Tuning a nanobody against chicken glutathione S-transferase

The target was the C-terminal domain of a glutathione S-transferase from Gallus gallus, a member of an enzyme family that attaches glutathione to reactive compounds. The site lay on a largely helical surface, where acidic side chains sat beside an exposed patch of methionine and valine.

Target sequence: DLKERALIDMYVEGLADLYELIMMNVVQPADKKEEHLANALDKAANRYFPVFEKVLKDHGHDFLVGNKLSRADVHLLETILAVEESKPDALAKFPLLQSFKARTSNIPNIKKFLQPGSQRKPRL

Starting nanobody (VHH, 124 residues): QVQLQESGGGLVQAGGSLRLSCAASEHISGTIFVGWFRQAPGKEREFVAAIFERRDNTYYADSVKGRFTISRDNAKRTQYLQMSSLKPEDTAVYYCAALVPRRGLSTGSYEFYWGQGTQVTVSS

Modelled complex:
Amino acid sequence: DLKERALIDMYVEGLADLYELIMMNVVQPADKKEEHLANALDKAANRYFPVFEKVLKDHGHDFLVGNKLSRADVHLLETILAVEESKPDALAKFPLLQSFKARTSNIPNIKKFLQPGSQRKPRL
Amino acid sequence: QVQLQESGGGLVQAGGSLRLSCAASEHISGTIFVGWFRQAPGKEREFVAAIFERRDNTYYADSVKGRFTISRDNAKRTQYLQMSSLKPEDTAVYYCAALVPRRGLSTGSYEFYWGQGTQVTVSS
Repeated sequence: DLKERALIDMYVEGLADLYELIMMNVVQPADKKEEHLANALDKAANRYFPVFEKVLKDHGHDFLVGNKLSRADVHLLETILAVEESKPDALAKFPLLQSFKARTSNIPNIKKFLQPGSQRKPRL
Repeated sequence: QVQLQESGGGLVQAGGSLRLSCAASEHISGTIFVGWFRQAPGKEREFVAAIFERRDNTYYADSVKGRFTISRDNAKRTQYLQMSSLKPEDTAVYYCAALVPRRGLSTGSYEFYWGQGTQVTVSS
């Protein structure tokens, strides 16, 4: 429905902001990389992950919106994995996100996405 | 192997404009962003501009912000750097780049694919 679609879009846009911030670390000059990464990880831990932990806690369902898989869930998983590349214990304070990651990673269509070299919409 | 080929470099007077093009020899699945770096003699390669595959968000180094514009044409597998108000300090070899997840690894390790470079020389 329209309310659910708006929530999905909002979550996806917020997650993309964090994801792009993380990825831009690769272009930072060597003397700025540590500072840039620290800022991105701080926002993940203190701004983004608490919000999504609360969303899962408030409704008690397995997915962010509508008690069913949506692209918001795929983007959250992608962003978690990107953060964990730099900070493997990033979800230590977020038990619902830990369960979310395990559960969502094992959904068959998403498992295919997580394999090396697999793409859902290849582009240059 | 994917190859990136730059074109459009040359000699231009200060205040002038150039448009660089970068074509990919084949589709690169999973590209996170495409962009441009440059290297002046005796200096390290530095970031110029990037455009993210998913949302077309653009990012620029402070030194070129407002003067350079990055864009892309997915149908042609080509990206462009429109350079305006060129200064002698913009003189460098310009490299096209793509940030891509590393093949054959199980997680989000990333690597750059690079072009061979095109010379831009801005005379005073």

Residues are numbered sequentially along each chain, not by an antibody scheme. All structures were computed, and the effect of each swap was deduced from how a model rated the predicted interface, with nothing measured.

At the start, the binder's CDR2 faced the acidic residues: its R55 formed salt bridges with target E13, D17 and E20, and its R54 paired with target E78. Binder F33, F37, F47 and F52 together covered target M23, M24, V26 and V27. Each step was built on the best sequence so far, called the working design, and compared with it.

Step 1. G108V, in CDR3, scored far below the starting design. The glycine had only grazed target E85, and the valine merely brushed target E78. The binder shifted, and its R54 left target H75 for E13, D17 and E20, while its R55 came off target A16. The added side chain thus found no real packing and seemed to unsettle CDR2. The swap was dropped.

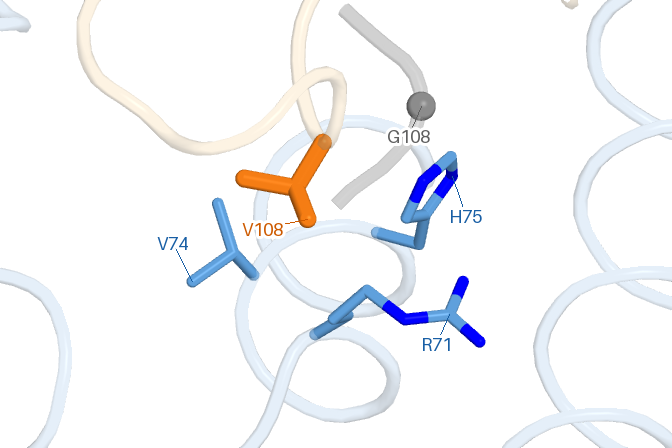
G108V near target R71, V74 and H75, with the old binder laid onto the new pose; in the close-ups the old side chain is gray, the new one orange and target residues blue. Only one of the repeated predictions is pictured each time, with dashes for its possible hydrogen bonds; only those that persist from model to model count as bonds in the text.

Step 2. S29D/S109G left predicted affinity about level. In CDR1, the serine had lightly touched target Q119 and P122, and the aspartate came near target R120, K121 and P122 without forming a salt bridge. CDR3 position 109 skimmed target E85 before and after. Binder G104 gained a backbone hydrogen bond to target L114, but with no net benefit, and the working design was unchanged.

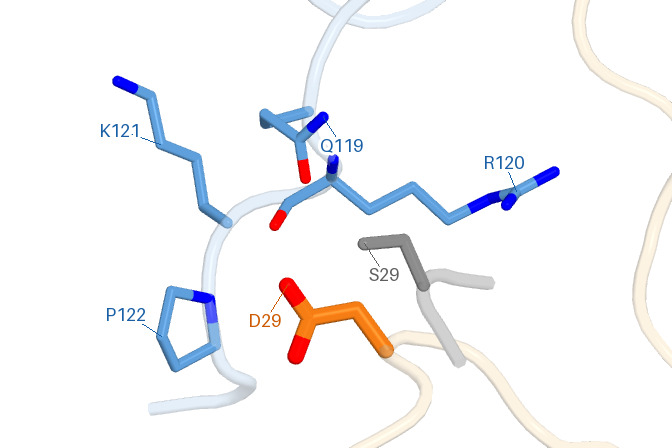
S29D beside target Q119, R120, K121 and P122.

Step 3. With T31D/F33V/R55A, predicted affinity decreased sharply, and the model could not place the binder with confidence. In CDR1, T31 had made no consistent contact, but F33 had rested on target V26 and V27. R55 in CDR2 had bridged the three target acids. Removing both an aromatic ring and that positive charge plausibly weakened two parts of the interface at once, though the individual effects could not be separated. All three swaps were discarded.

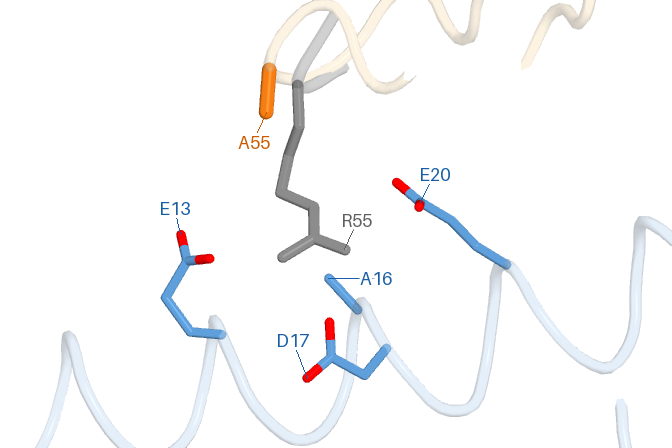
R55A with target E13, A16, D17 and E20, the variant laid onto the earlier design's pose.

Step 4. I32F scored far below the working design. The CDR1 isoleucine had packed against target M23, and the larger ring reached target Y19 and E20 as well. However, the binder moved: its F47 lost target M24, its F52 lost target M23, and its R54 again left target H75 for the acidic cluster. The ring may have been too bulky, gaining contacts at its neighbours' expense. I32 was retained.

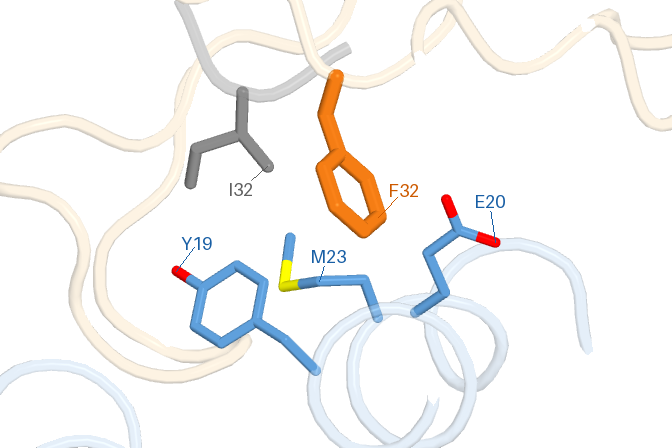
I32F against target Y19, E20 and M23.

Step 5. G104S/L105G plainly increased predicted affinity. Both CDR3 positions had made glancing contact with target P116, and afterwards neither touched the target consistently, while the pose shifted. The contacts did not explain the gain. Moving the flexible glycine one place along may have let the loop settle differently. The pair was carried forward.

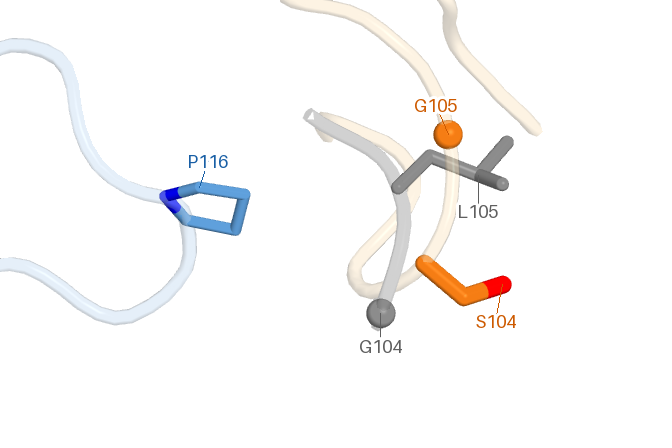
G104S and L105G near target P116.

Step 6. F52V brought a large decrease in predicted affinity. The CDR2 phenylalanine had spanned target E20, M23 and M24, whereas the valine reached only E20. The binder shifted, and although its F33 picked up target M24, its F47 lost that residue and its R54 lost its bonds to target H75 and E78. A broad ring probably suited the two flexible methionines better than a short, branched side chain did. F52 stayed.

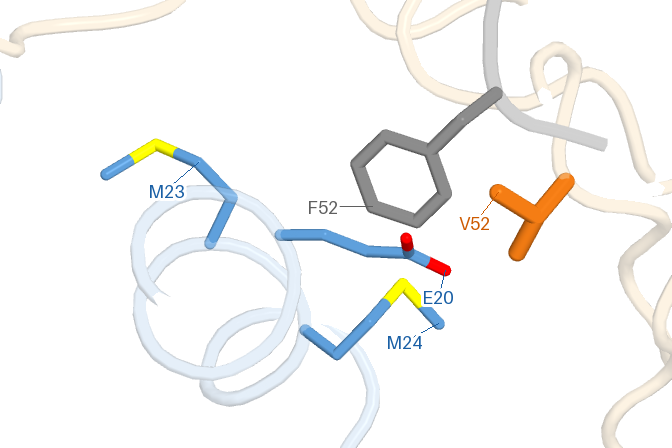
F52V with target E20, M23 and M24.

Step 7. G108V, now made alongside S104 and G105, scored clearly above the working design. Where the glycine had grazed target E85, the valine packed against target L81, a natural hydrophobic partner. The pose adjusted, bringing binder R103 onto target L114 and binder Y110 onto target A82 and E85. The same swap had been costly in step 1, so its value depended on the changes at positions 104 and 105, which perhaps let the loop present the valine to L81. It was kept.

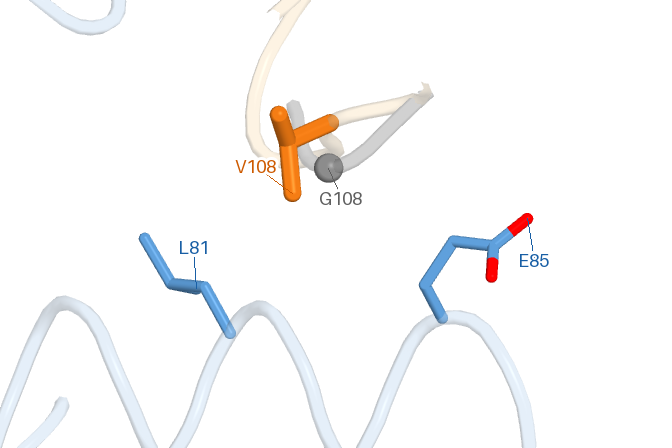
G108V beside target L81 and E85.

Step 8. G30A/F52L/R103W scored far below the working design and yielded no reliable pose. Beforehand, G30 in CDR1 had brushed target R120, F52 had covered target E20, M23 and M24, and R103 in CDR3 had leaned on target L114. Losing the ring at 52 was a likely cause given step 6, but the bulky tryptophan or the alanine could also have contributed. None was adopted.

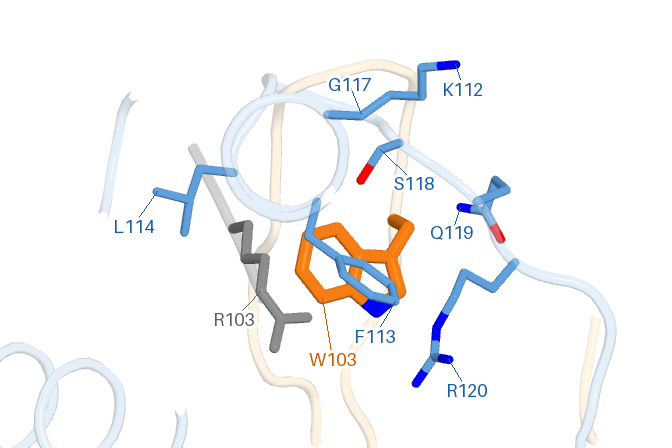
R103W near target F113, L114, Q119 and R120, the variant laid onto the earlier design's pose.

Step 9. Predicted affinity plainly increased with G30N/R103Y/T107S. Position 30 went from brushing target R120 to packing on target F113. The arginine at 103 had packed only against target L114, whereas the tyrosine lay against target L81, F113, L114 and Q119, with a backbone hydrogen bond to Q119. Position 107 in CDR3 had no lasting contact either way. Binder G105 also gained a backbone hydrogen bond to target L114, and binder V108 extended to target E85. An aromatic ring in this largely hydrophobic recess was an appealing explanation, but no variant isolated it. All three swaps entered the working design.

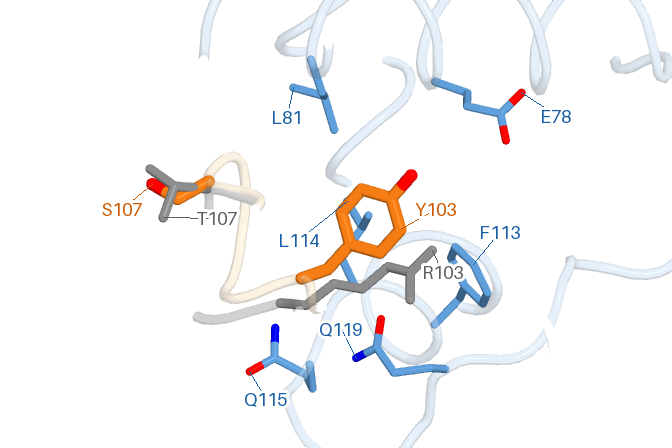
R103Y and T107S, with target residues including L81, F113, L114 and Q119.

Step 10. F52N/L99W decreased predicted affinity steeply. The asparagine hydrogen-bonded to target E20 but gave up the ring's packing on target M23 and M24. In CDR3, the tryptophan packed on target V26, which the leucine had only skimmed. As the pose shifted, binder F33 moved from target V27 to M24, binder F37 also lost V27, and binder N30 lost target F113. The new contacts apparently could not repay the lost hydrophobic cover, and both swaps were rejected.

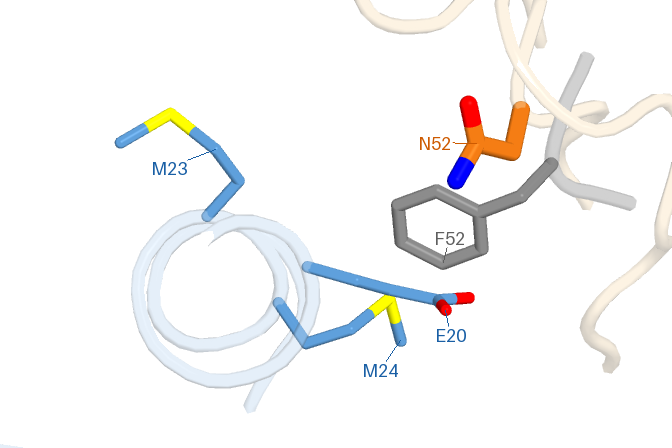
F52N with target E20, M23 and M24.

Step 11. F33I/R55N/S106L scored clearly below the working design. F33 had packed on target V27, while the isoleucine just reached target M23. The neutral asparagine at 55 made a hydrogen bond to target E20 in place of the arginine's salt bridges to E13, D17 and E20. In CDR3, the leucine at 106 turned light contact with target L81 and S105 into packing, but the binder shifted and its N30, Y103 and G105 each lost a contact. The missing charge was a plausible cause, though not a proven one, and the set was dropped.

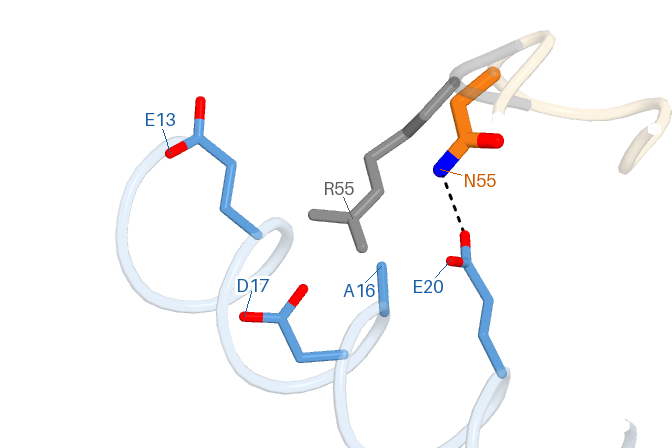
R55N facing target E13, A16, D17 and E20.

Step 12. S106I alone scored far below the working design. The serine had sat lightly against target L81, K101 and S105, whereas the isoleucine packed on target N109 and I110 in a different pose altogether. With the leucine of step 11 also accompanying a displaced binder, this suggested little room for a larger hydrophobic side chain here. S106 remained.

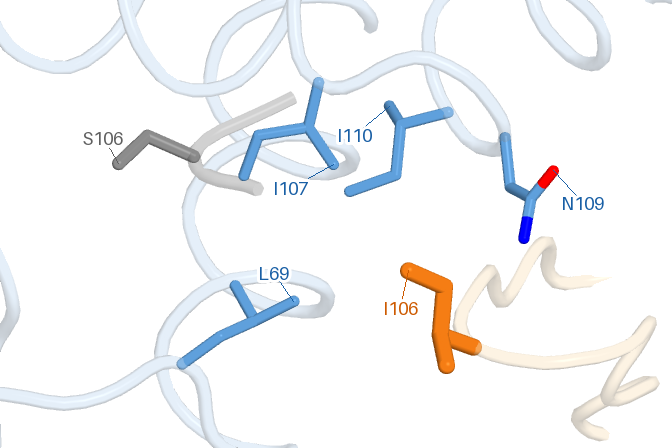
S106I near target L69, I107, N109 and I110, with the old binder laid onto the new pose.

Step 13. R102K made no appreciable difference to predicted affinity. The CDR3 arginine had barely reached target Q119, and the lysine had no persistent contact. Binder Y103 also lost its packing on Q119 without evident cost. Exchanging one positive side chain for another at this peripheral position seemed to matter little, and R102 was left in place.

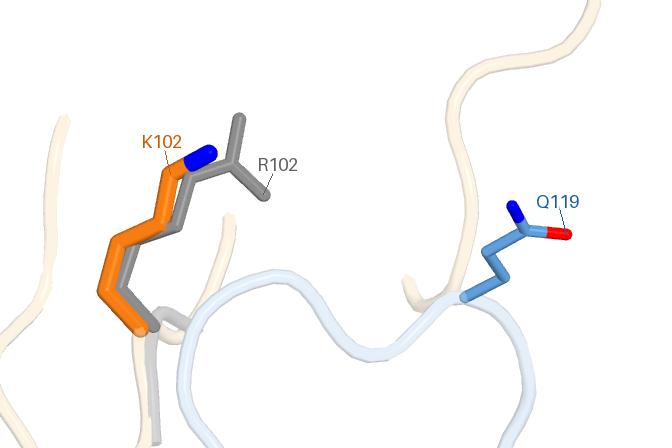
R102K near target Q119.

Step 14. For I32V/Y59M, predicted affinity decreased greatly, and the binder took up a different pose. I32 had packed on target Y19 and M23, while the shorter valine met target E20. Y59 in CDR2 had hydrogen-bonded to target E20 and packed on M24, whereas the methionine, which has no hydroxyl, lay on target V27. Either swap could have loosened the hold on this helix, and neither was kept.

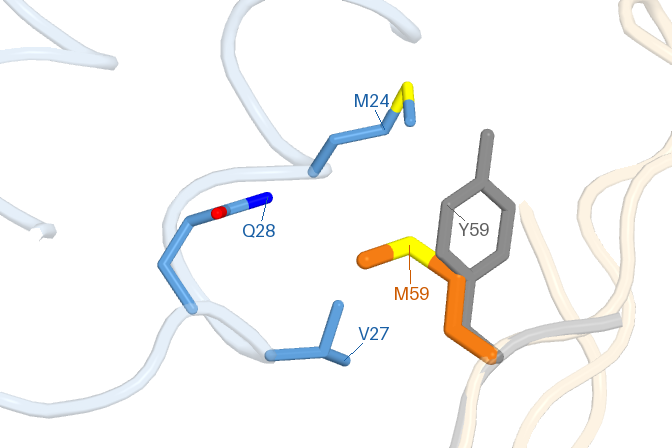
Y59M near target M24, V27 and Q28, with the old binder laid onto the new pose.

Step 15. F52K scored far below the working design. The lysine packed against target E20 and M24 but lost M23, and the binder adopted another pose. Although a positive charge might seem suited to E20, no salt bridge appeared. As with the other replacements at 52, the likely problem was the loss of a flat, nonpolar surface over the methionines. The swap was discarded.

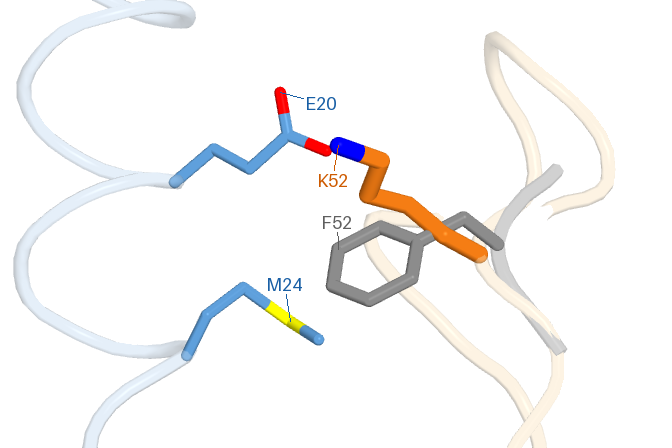
F52K with target E20 and M24, the old binder laid onto the new pose.

The best design overall came from step 9 and carried G30N/R103Y/G104S/L105G/T107S/G108V. It scored far above the start and had a confidently predicted interface, although whether it really binds is unknown.

Final sequence: QVQLQESGGGLVQAGGSLRLSCAASEHISNTIFVGWFRQAPGKEREFVAAIFERRDNTYYADSVKGRFTISRDNAKRTQYLQMSSLKPEDTAVYYCAALVPRYSGSSVSYEFYWGQGTQVTVSS

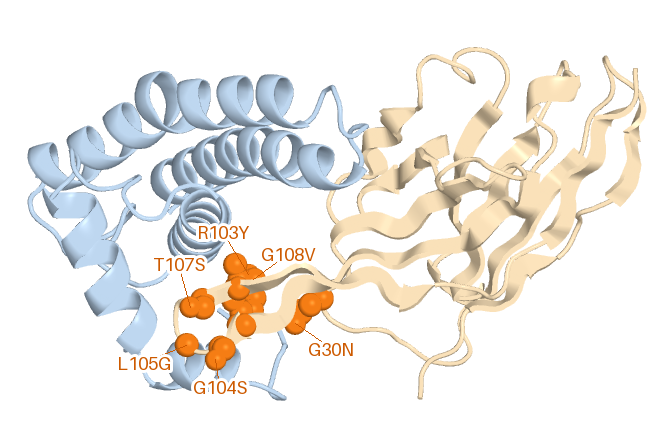
The whole final complex, with the target pale blue, the binder pale orange and the side chains that differ from the start shown as orange spheres.

For this target, the predictions favored hydrophobic cover over its M23, M24, V26 and V27, supplied by binder I32, F33, F37, F47, F52, Y110 and F112. Phenylalanine at 52 had the strongest support, since every variant that replaced it scored far lower. The target's acidic residues were best met by arginines at binder 54 and 55, with hydrogen bonds from binder N57 and Y59 to target E20, although these residues were never changed singly.

The predicted gains centred on CDR3 and its fit against target L81, F113 and L114. The favored loop had tyrosine at 103, serine and glycine at 104 and 105, and valine at 108, which helped only after that serine and glycine were in place. Binder N30 added packing on target F113 from CDR1. The predictions argued against a bulky ring at binder 32, a larger hydrophobic residue at 106, and swaps that won a local contact while pulling CDR2 away from its partners.